Nanobody design against a Mycobacteriales exonuclease

The target is an exonuclease from Mycobacteriales, possibly a single domain of it. The site comprises a helix face of mixed hydrophobic and acidic residues, the neighbouring strands and nearby loops.

Target sequence: MRTDSIRARRARDRRSRGLRSPLLPQSVPAWMSRADEFDAVVIEAIAEIDAKWHDQLRELNIAVDDVPRMLPIDPSTIQWPAEVSADRAVPLARLIPASVDAEGNWTRAQVVVFRRPLELRSRDRDDLADLLREVLIEQVATYLGIDEDTVENGPG

Starting binder, a 122-residue nanobody: QLQLVESGGGLVQPGGSLRLSCEASGFTVSNAYNGWYRQAPGKQRELVAFILTSGSTSYADSVKGRFTISRDNAKNTVYLQMNSLRPEDTAIYYCATIDREGGEFTIFRIYWGKGTPVTVSS

Computed backbone of the complex, before any changes:
Amino acid sequence: MRTDSIRARRARDRRSRGLRSPLLPQSVPAWMSRADEFDAVVIEAIAEIDAKWHDQLRELNIAVDDVPRMLPIDPSTIQWPAEVSADRAVPLARLIPASVDAEGNWTRAQVVVFRRPLELRSRDRDDLADLLREVLIEQVATYLGIDEDTVENGPG
Amino acid sequence: QLQLVESGGGLVQPGGSLRLSCEASGFTVSNAYNGWYRQAPGKQRELVAFILTSGSTSYADSVKGRFTISRDNAKNTVYLQMNSLRPEDTAIYYCATIDREGGEFTIFRIYWGKGTPVTVSS
Repeated sequence: MRTDSIRARRARDRRSRGLRSPLLPQSVPAWMSRADEFDAVVIEAIAEIDAKWHDQLRELNIAVDDVPRMLPIDPSTIQWPAEVSADRAVPLARLIPASVDAEGNWTRAQVVVFRRPLELRSRDRDDLADLLREVLIEQVATYLGIDEDTVENGPG
Repeated sequence: QLQLVESGGGLVQPGGSLRLSCEASGFTVSNAYNGWYRQAPGKQRELVAFILTSGSTSYADSVKGRFTISRDNAKNTVYLQMNSLRPEDTAIYYCATIDREGGEFTIFRIYWGKGTPVTVSS
């Protein structure tokens, strides 16, 4: 049940949160920069999913961009397609499907996560990890054509 | 051709030590995120330790103080020193590398080794 699944996963519903204070505390640990911290969280989330689905994800790139490059042109169309994970009008992640470029070369599918919106919606590292996992699972599910619970639990 | 070859696993008694090695070819370990993961039968693969390009390290709580990840850039090899081993450390240990490609997007690609089994039993 769509509505019940959303309500039962409160930690996974954090996408509707408004803007927050900066993700990292003012006293960031000296051994890890802000860039290293975000990358570490992304890598942990990617590795968790890839460990379960490696063979099926061979042709999928996971990518990070700082800000979305696709905003709704018309406010009345704030309903995003399945290939976009968003908090209202703000994309958090998107799936760019595999395609053939103008020269006939095949390009890999990509799941792109957007760093700035994700950081602004996360209070700390654990919040960021939960949100990243949620949006990655959504777009991997879209890529594989299966439901999110299956992605989260693995193929068998 | 990117390859990761793990070695150093085996059978060991509780309290013992093992050193796992992961030799990389086709890329430079200092330019990537490197980690060790483990998977016991019937369980999900879990992170054990990782080392970032900066040299910063992190460990799972269950192994902190007992395991040490390190890297030898000259040998293009990542190590996991495992001390004070316990039966619950029994698993197949996988080396993982996440290659980073710069540009308009930062792209992460994960490469897994085939795994090396570690059994801790009396």

Every structure and binding effect described here is computed rather than measured. Numbering is sequential along each chain, not by an antibody scheme. All substitutions are in the binder, and each step is made on the running best, initially the starting design.

1. L52F replaces a CDR2 leucine lying against target M32 and D36. The substitution is predicted to make the binder bind better. Phenylalanine keeps both contacts and also reaches target A40, so the larger ring probably covers more of the helix. L52F is carried forward.

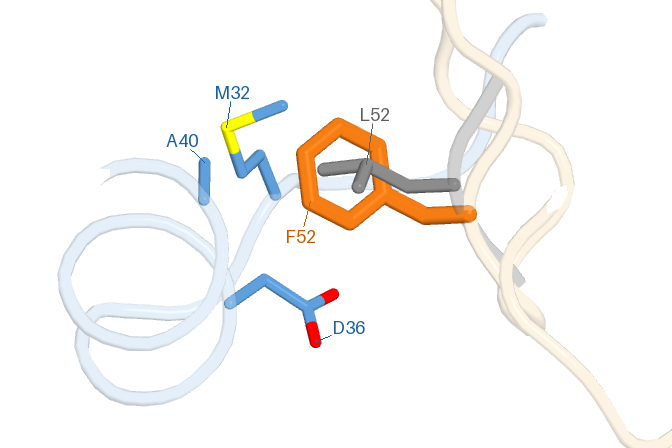
L52F, with the old side chain in gray, the new one in orange and target M32, D36 and A40 in blue. Throughout, dashed lines are the polar contacts of just the one model drawn; only those that persist from model to model count as bonds in the text.

2. E104H changes a CDR3 glutamate that only grazes target D65. Set against the running best, the variant is a weaker predicted binder and is dropped. Histidine rests on target R69 and hydrogen-bonds to it. A negative charge may suit that arginine better, since E104 forms a salt bridge with it in the starting model.

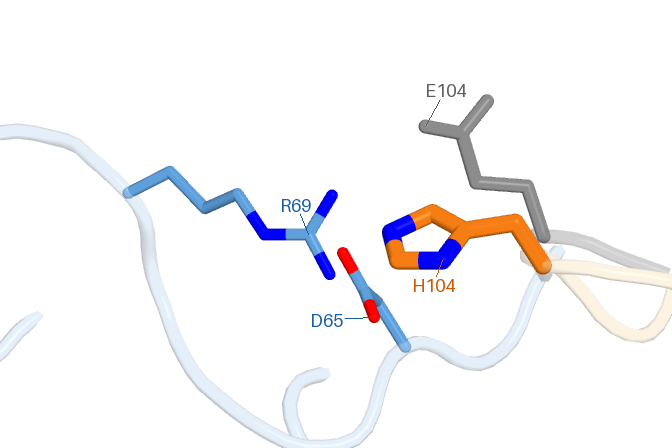
E104H beside target D65 and R69.

3. F50L/I110R alters CDR2 F50, which touches target I43, and CDR3 I110, which touches target I46 and A47. The pair weakens predicted affinity and is not kept. L50 contacts target A40 and I43, while R110 touches I46, forms a salt bridge with D50 and hydrogen-bonds to the L60 backbone. The binder shifts, and its W112 loses a hydrogen bond to D50. That rearrangement may outweigh the gains, though neither substitution is isolated.

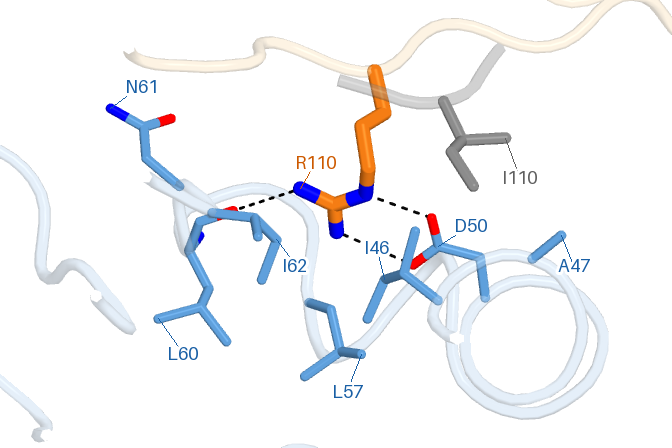
I110R with target I46, A47, D50 and L60.

4. I98Y/I110W puts aromatic rings in place of two CDR3 isoleucines, I98 on target I43 and I110 on target I46 and A47. This makes for a far worse predicted binder, and the running best stands. The complex cannot be modelled reliably, so the new contacts are unknown. One or both rings may be too bulky to fit against the helix.

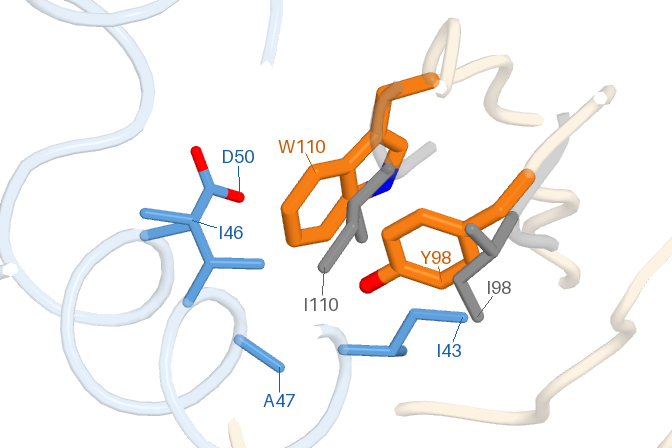
I98Y/I110W with target I43, I46, A47 and D50.

5. I110L exchanges the isoleucine on target I46 and A47 for its isomer. Modelling gives impaired binding, so isoleucine stays. Leucine keeps those contacts and adds target D50, but binder F108 loses touch with target I43. The different branching may disturb the neighbouring ring.

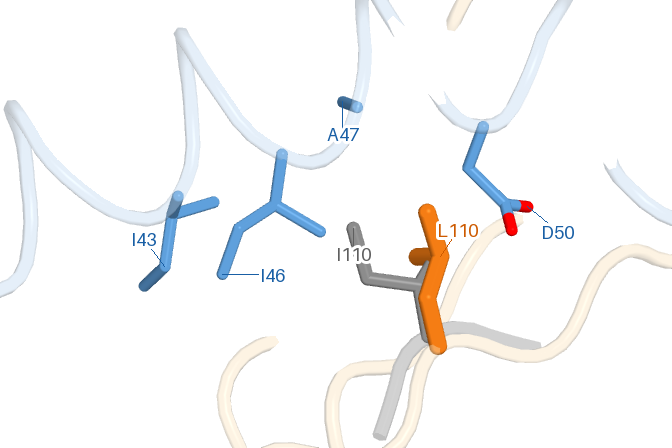
I110L with target I43, I46, A47 and D50.

6. I110T puts a smaller, polar residue at the same position over target I46 and A47. It is predicted to make the binder bind far worse and is discarded. Threonine holds no stable contact, and the binder moves, with its R45, F52 and W112 losing target A51, M32 and A47 respectively, despite some gains elsewhere. This position seems to need more hydrocarbon than threonine offers.

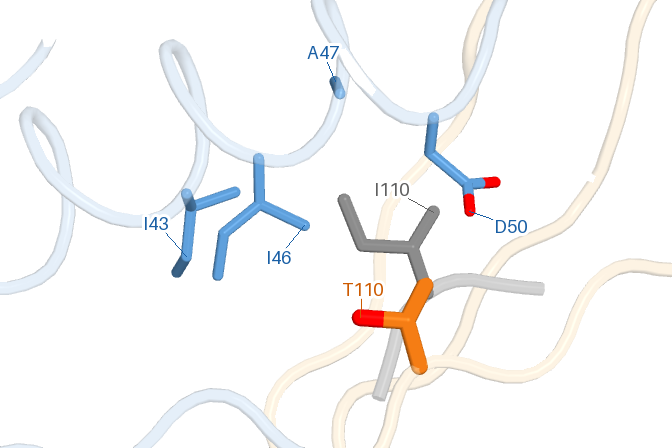
I110T with target I43, I46, A47 and D50.

7. R100Y replaces the CDR3 arginine that forms a salt bridge with target D39. The variant is a much weaker predicted binder than the running best, so R100 stays. Tyrosine finds no lasting partner and the binder changes position, suggesting that the charge pair helps locate CDR3.

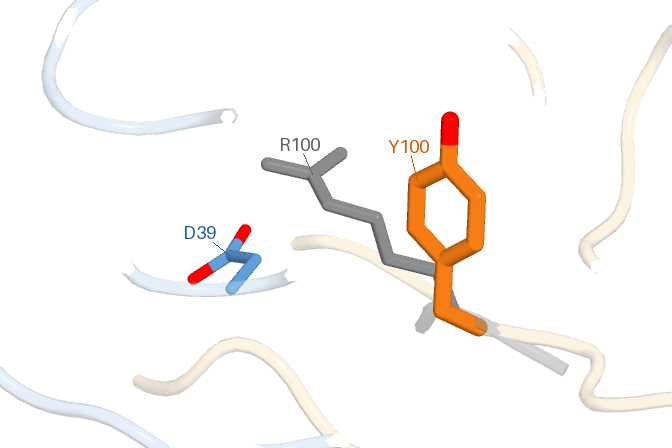
R100Y near target D39.

8. I98N swaps the isoleucine on target I43 for an amide of similar size. It lowers computed affinity and is not kept. Asparagine still touches I43, so the likely cost is chemical: a polar group gains little from facing a hydrocarbon side chain.

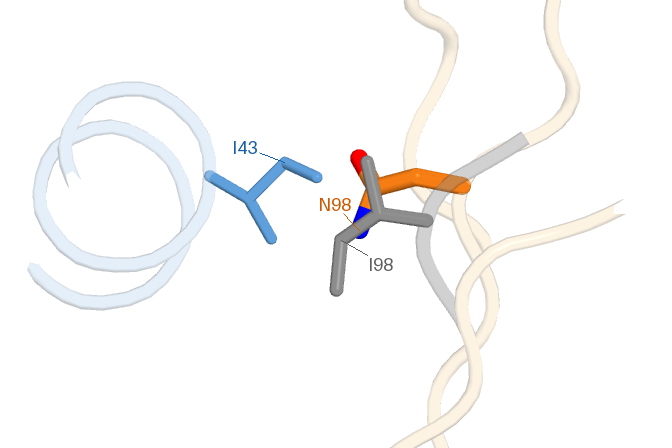
I98N beside target I43.

9. S54I/T106M changes CDR2 S54, which brushes target W31 and D36, and CDR3 T106, whose backbone hydrogen-bonds to that of target V64. Together they make for a worse predicted binder and are dropped. I54 remains peripheral and M106 keeps the backbone bond, so the contacts do not explain the result.

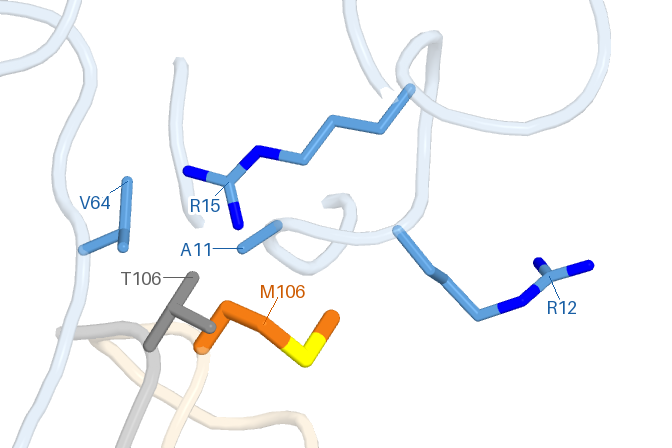
T106M with target A11, R12, R15 and V64.

10. Y33V/S54D replaces CDR1 Y33, which hydrogen-bonds to target D39 and lies against D39 and I43, along with the serine near target W31 and D36. Modelling shows severely impaired binding, and neither is kept. V33 retains only I43, and D54 sits close to the similarly charged D36. The binder shifts, its R100 pairing with D36 while its F105 and W112 lose some packing. The missing hydrogen bond and the charge repulsion could both contribute.

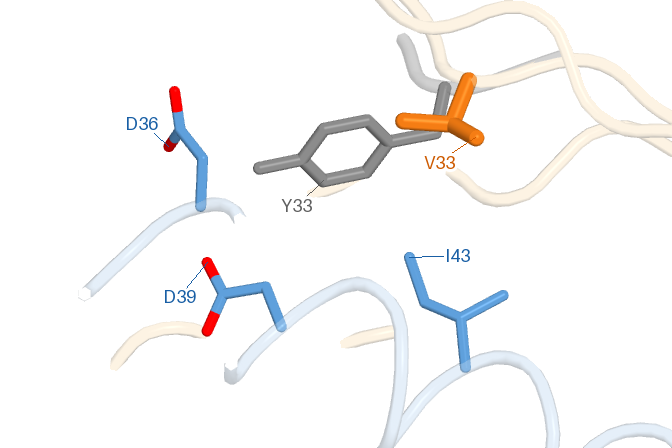
Y33V with target D36, D39 and I43.

11. F108Y adds a hydroxyl to the CDR3 ring seated among target D39, V42, I43, I46 and V64, at a residue whose backbone pairs with target I62. The binder is predicted to bind better. Tyrosine keeps all these contacts and hydrogen-bonds to D39, which binder R100 now also packs against. The hydroxyl probably satisfies the acidic rim of a hydrophobic patch without costing any packing. F108Y joins L52F in the running best.

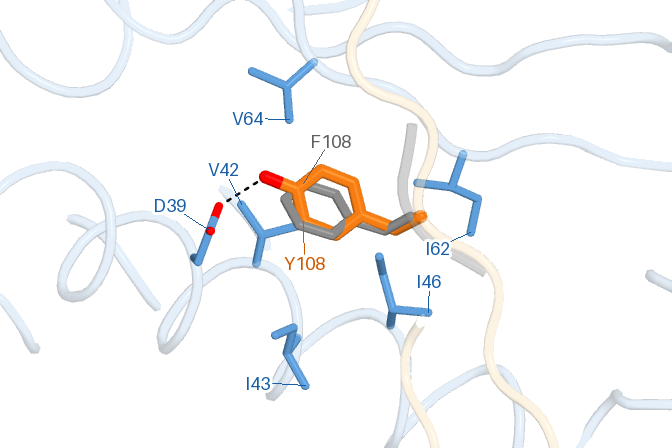
F108Y among target D39, V42, I43, I46, I62 and V64.

12. I98L/F105H changes the isoleucine on target I43 and the CDR3 phenylalanine spanning target A63, D65, I96, Q110 and V112. Set against the running best, the variant is a far weaker predicted binder and is discarded. L98 still meets I43, but H105 touches only D65, with a hydrogen bond. Among other changes, binder E104 loses its salt bridge to target R69, and Y108 loses target I46. Either histidine's polarity or leucine's shape may unsettle the loop.

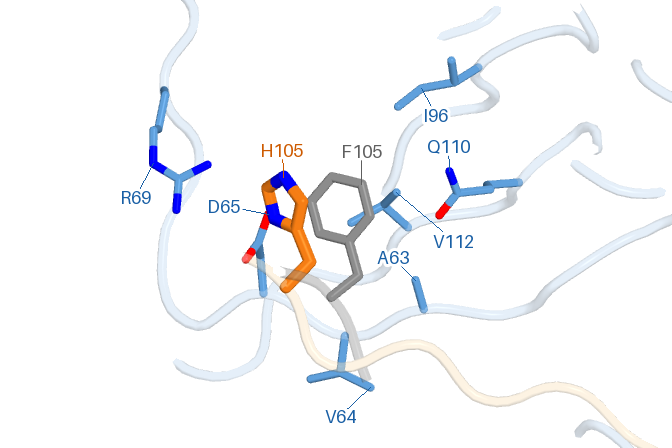
F105H with target A63, D65, R69, I96, Q110 and V112.

13. R109Y removes a CDR3 arginine lying close to another positive charge, target R108. It weakens predicted affinity, so the arginine stays. Tyrosine only skims target N61 and R108, and binder Y33 loses a hydrogen bond to target D36. Removing a repulsion might be expected to help, and the local contacts do not explain why it fails to.

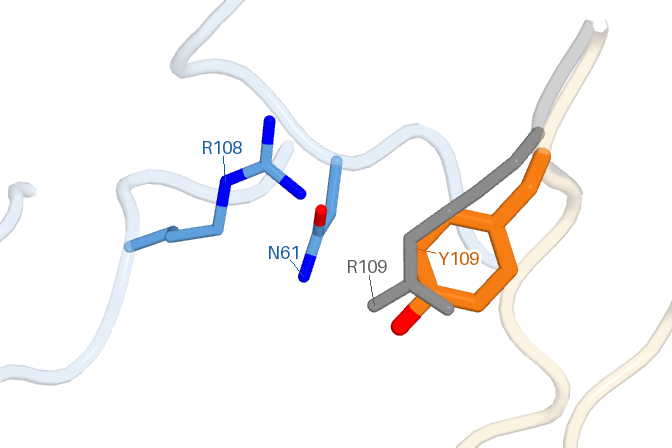
R109Y near target N61 and R108.

14. Y108Q replaces the tyrosine that hydrogen-bonds to target D39, pairs with the I62 backbone and covers V42, I43, I46 and V64. This makes for a far worse predicted binder, and Y108 stays. Glutamine has only a backbone hydrogen bond to target R108, and the binder settles differently, losing the salt bridge from its E104 to target R69. The ring appears to anchor the interface.

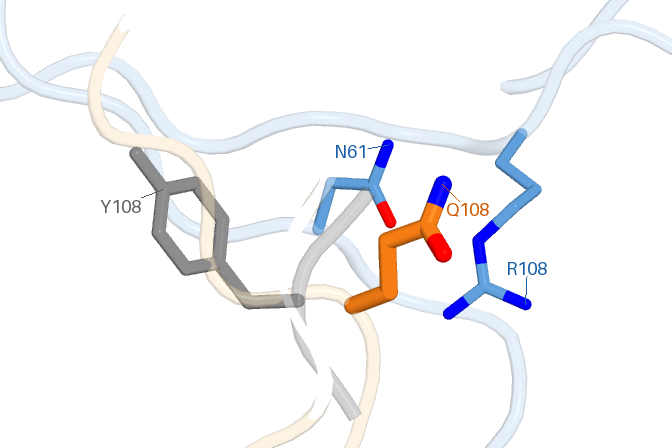
Y108Q with target N61 and R108, the old binder laid onto the new pose.

15. S58L/I110L changes CDR2 S58, in marginal contact with target L24, and I110, which now rests on target A47 and D50. Modelling gives improved binding, and both substitutions enter the running best. L58 lies against target V28 and M32, while L110 covers I46, A47 and D50. Since I110L alone is unfavourable in step 5, the new hydrophobic contact at 58 is the likelier cause. However, S58L is never tested alone, and L110 may behave differently alongside Y108.

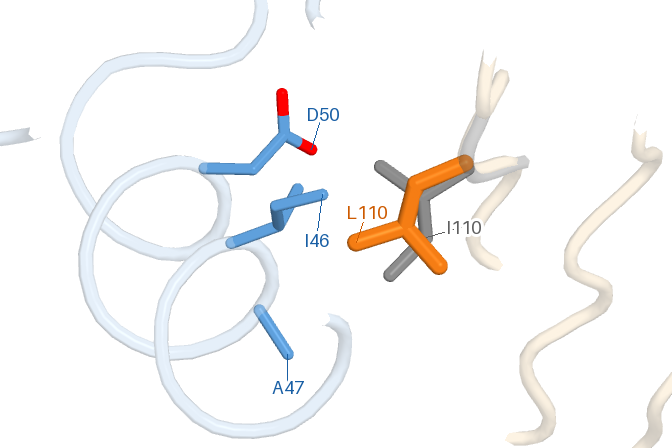
I110L with target I46, A47 and D50.

16. F105P puts proline in place of the ring on target A63, D65, I96, Q110 and V112. The binder is predicted to bind about as well as before, and F105 stays. Proline touches only A63 and D65. The other contacts may matter little, or a stiffer loop may make up for them.

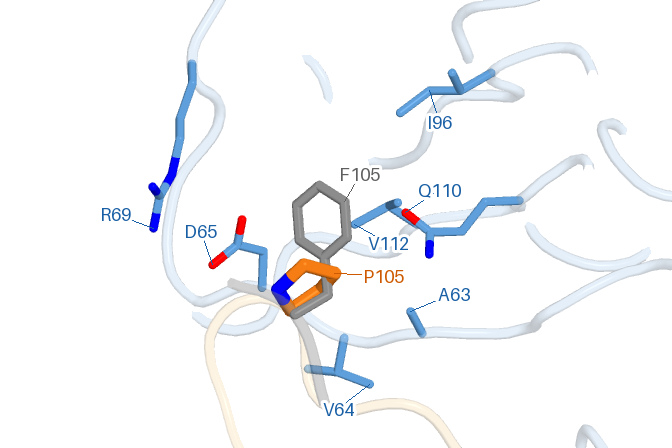
F105P with target A63, D65, I96, Q110 and V112.

17. I98V shortens the isoleucine on target I43 by one carbon. The variant is a roughly equivalent predicted binder, and the running best is unchanged. Valine still reaches I43, probably because it keeps isoleucine's nonpolar, beta-branched character.

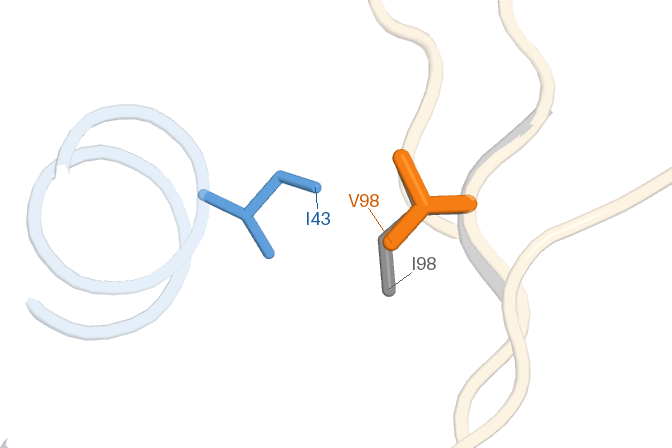
I98V beside target I43.

18. L58F/E104D enlarges the leucine on target V28 and M32 and shortens the glutamate that forms a salt bridge with target R69. The pair sharply weakens predicted affinity and is dropped. F58 has no consistent contact, D104 scarcely reaches target D65 and R69, and binder W112 loses target A51. A poorly fitting ring, too short an acid, or both may be responsible.

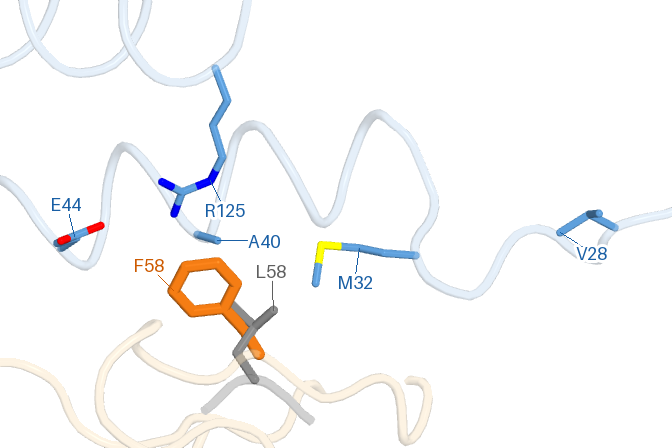
L58F with target V28, M32, A40, E44 and R125.

The overall best design is L52F/S58L/F108Y/I110L. It is predicted to bind far better than the start, and its interface is modelled with confidence.

Final sequence: QLQLVESGGGLVQPGGSLRLSCEASGFTVSNAYNGWYRQAPGKQRELVAFIFTSGSTLYADSVKGRFTISRDNAKNTVYLQMNSLRPEDTAIYYCATIDREGGEFTIYRLYWGKGTPVTVSS

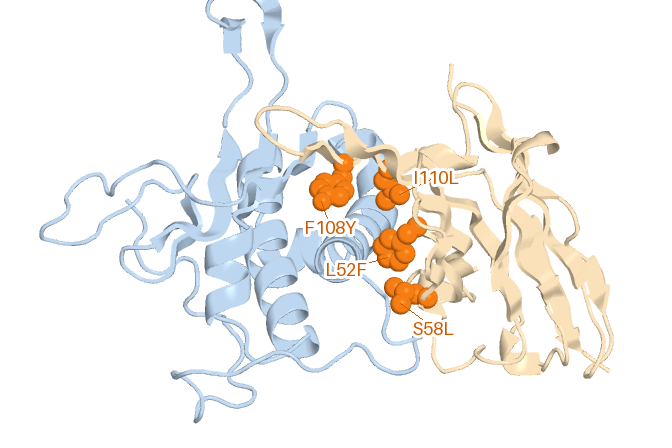
The final complex, with the target pale blue, the binder pale orange and the side chains that differ from the start as orange spheres.

The predictions favor a binder that covers the hydrophobic helix face around target I43, I46 and A47. That calls for an aromatic ring at binder 108, preferably tyrosine, with isoleucine or valine at 98 and leucine or isoleucine at 110. Binder W112 extends the coverage, while the backbones of 106 and 108 pair with the target strand. In CDR2, phenylalanine at 52 and probably leucine at 58 add useful packing around target M32. Binder 105 accepts phenylalanine or proline.

At the polar edges, the predictions favor binder Y33, R100 and Y108 around target D39, glutamate at 104 facing target R69, and arginine over tyrosine at 109. They disfavor polar replacements at 98 or 110, loss of the ring at 108 and loss of the charge at 100. Bulky aromatics at 58, 98 or 110 and an acid next to target D36 also look best avoided, although that evidence comes only from paired substitutions.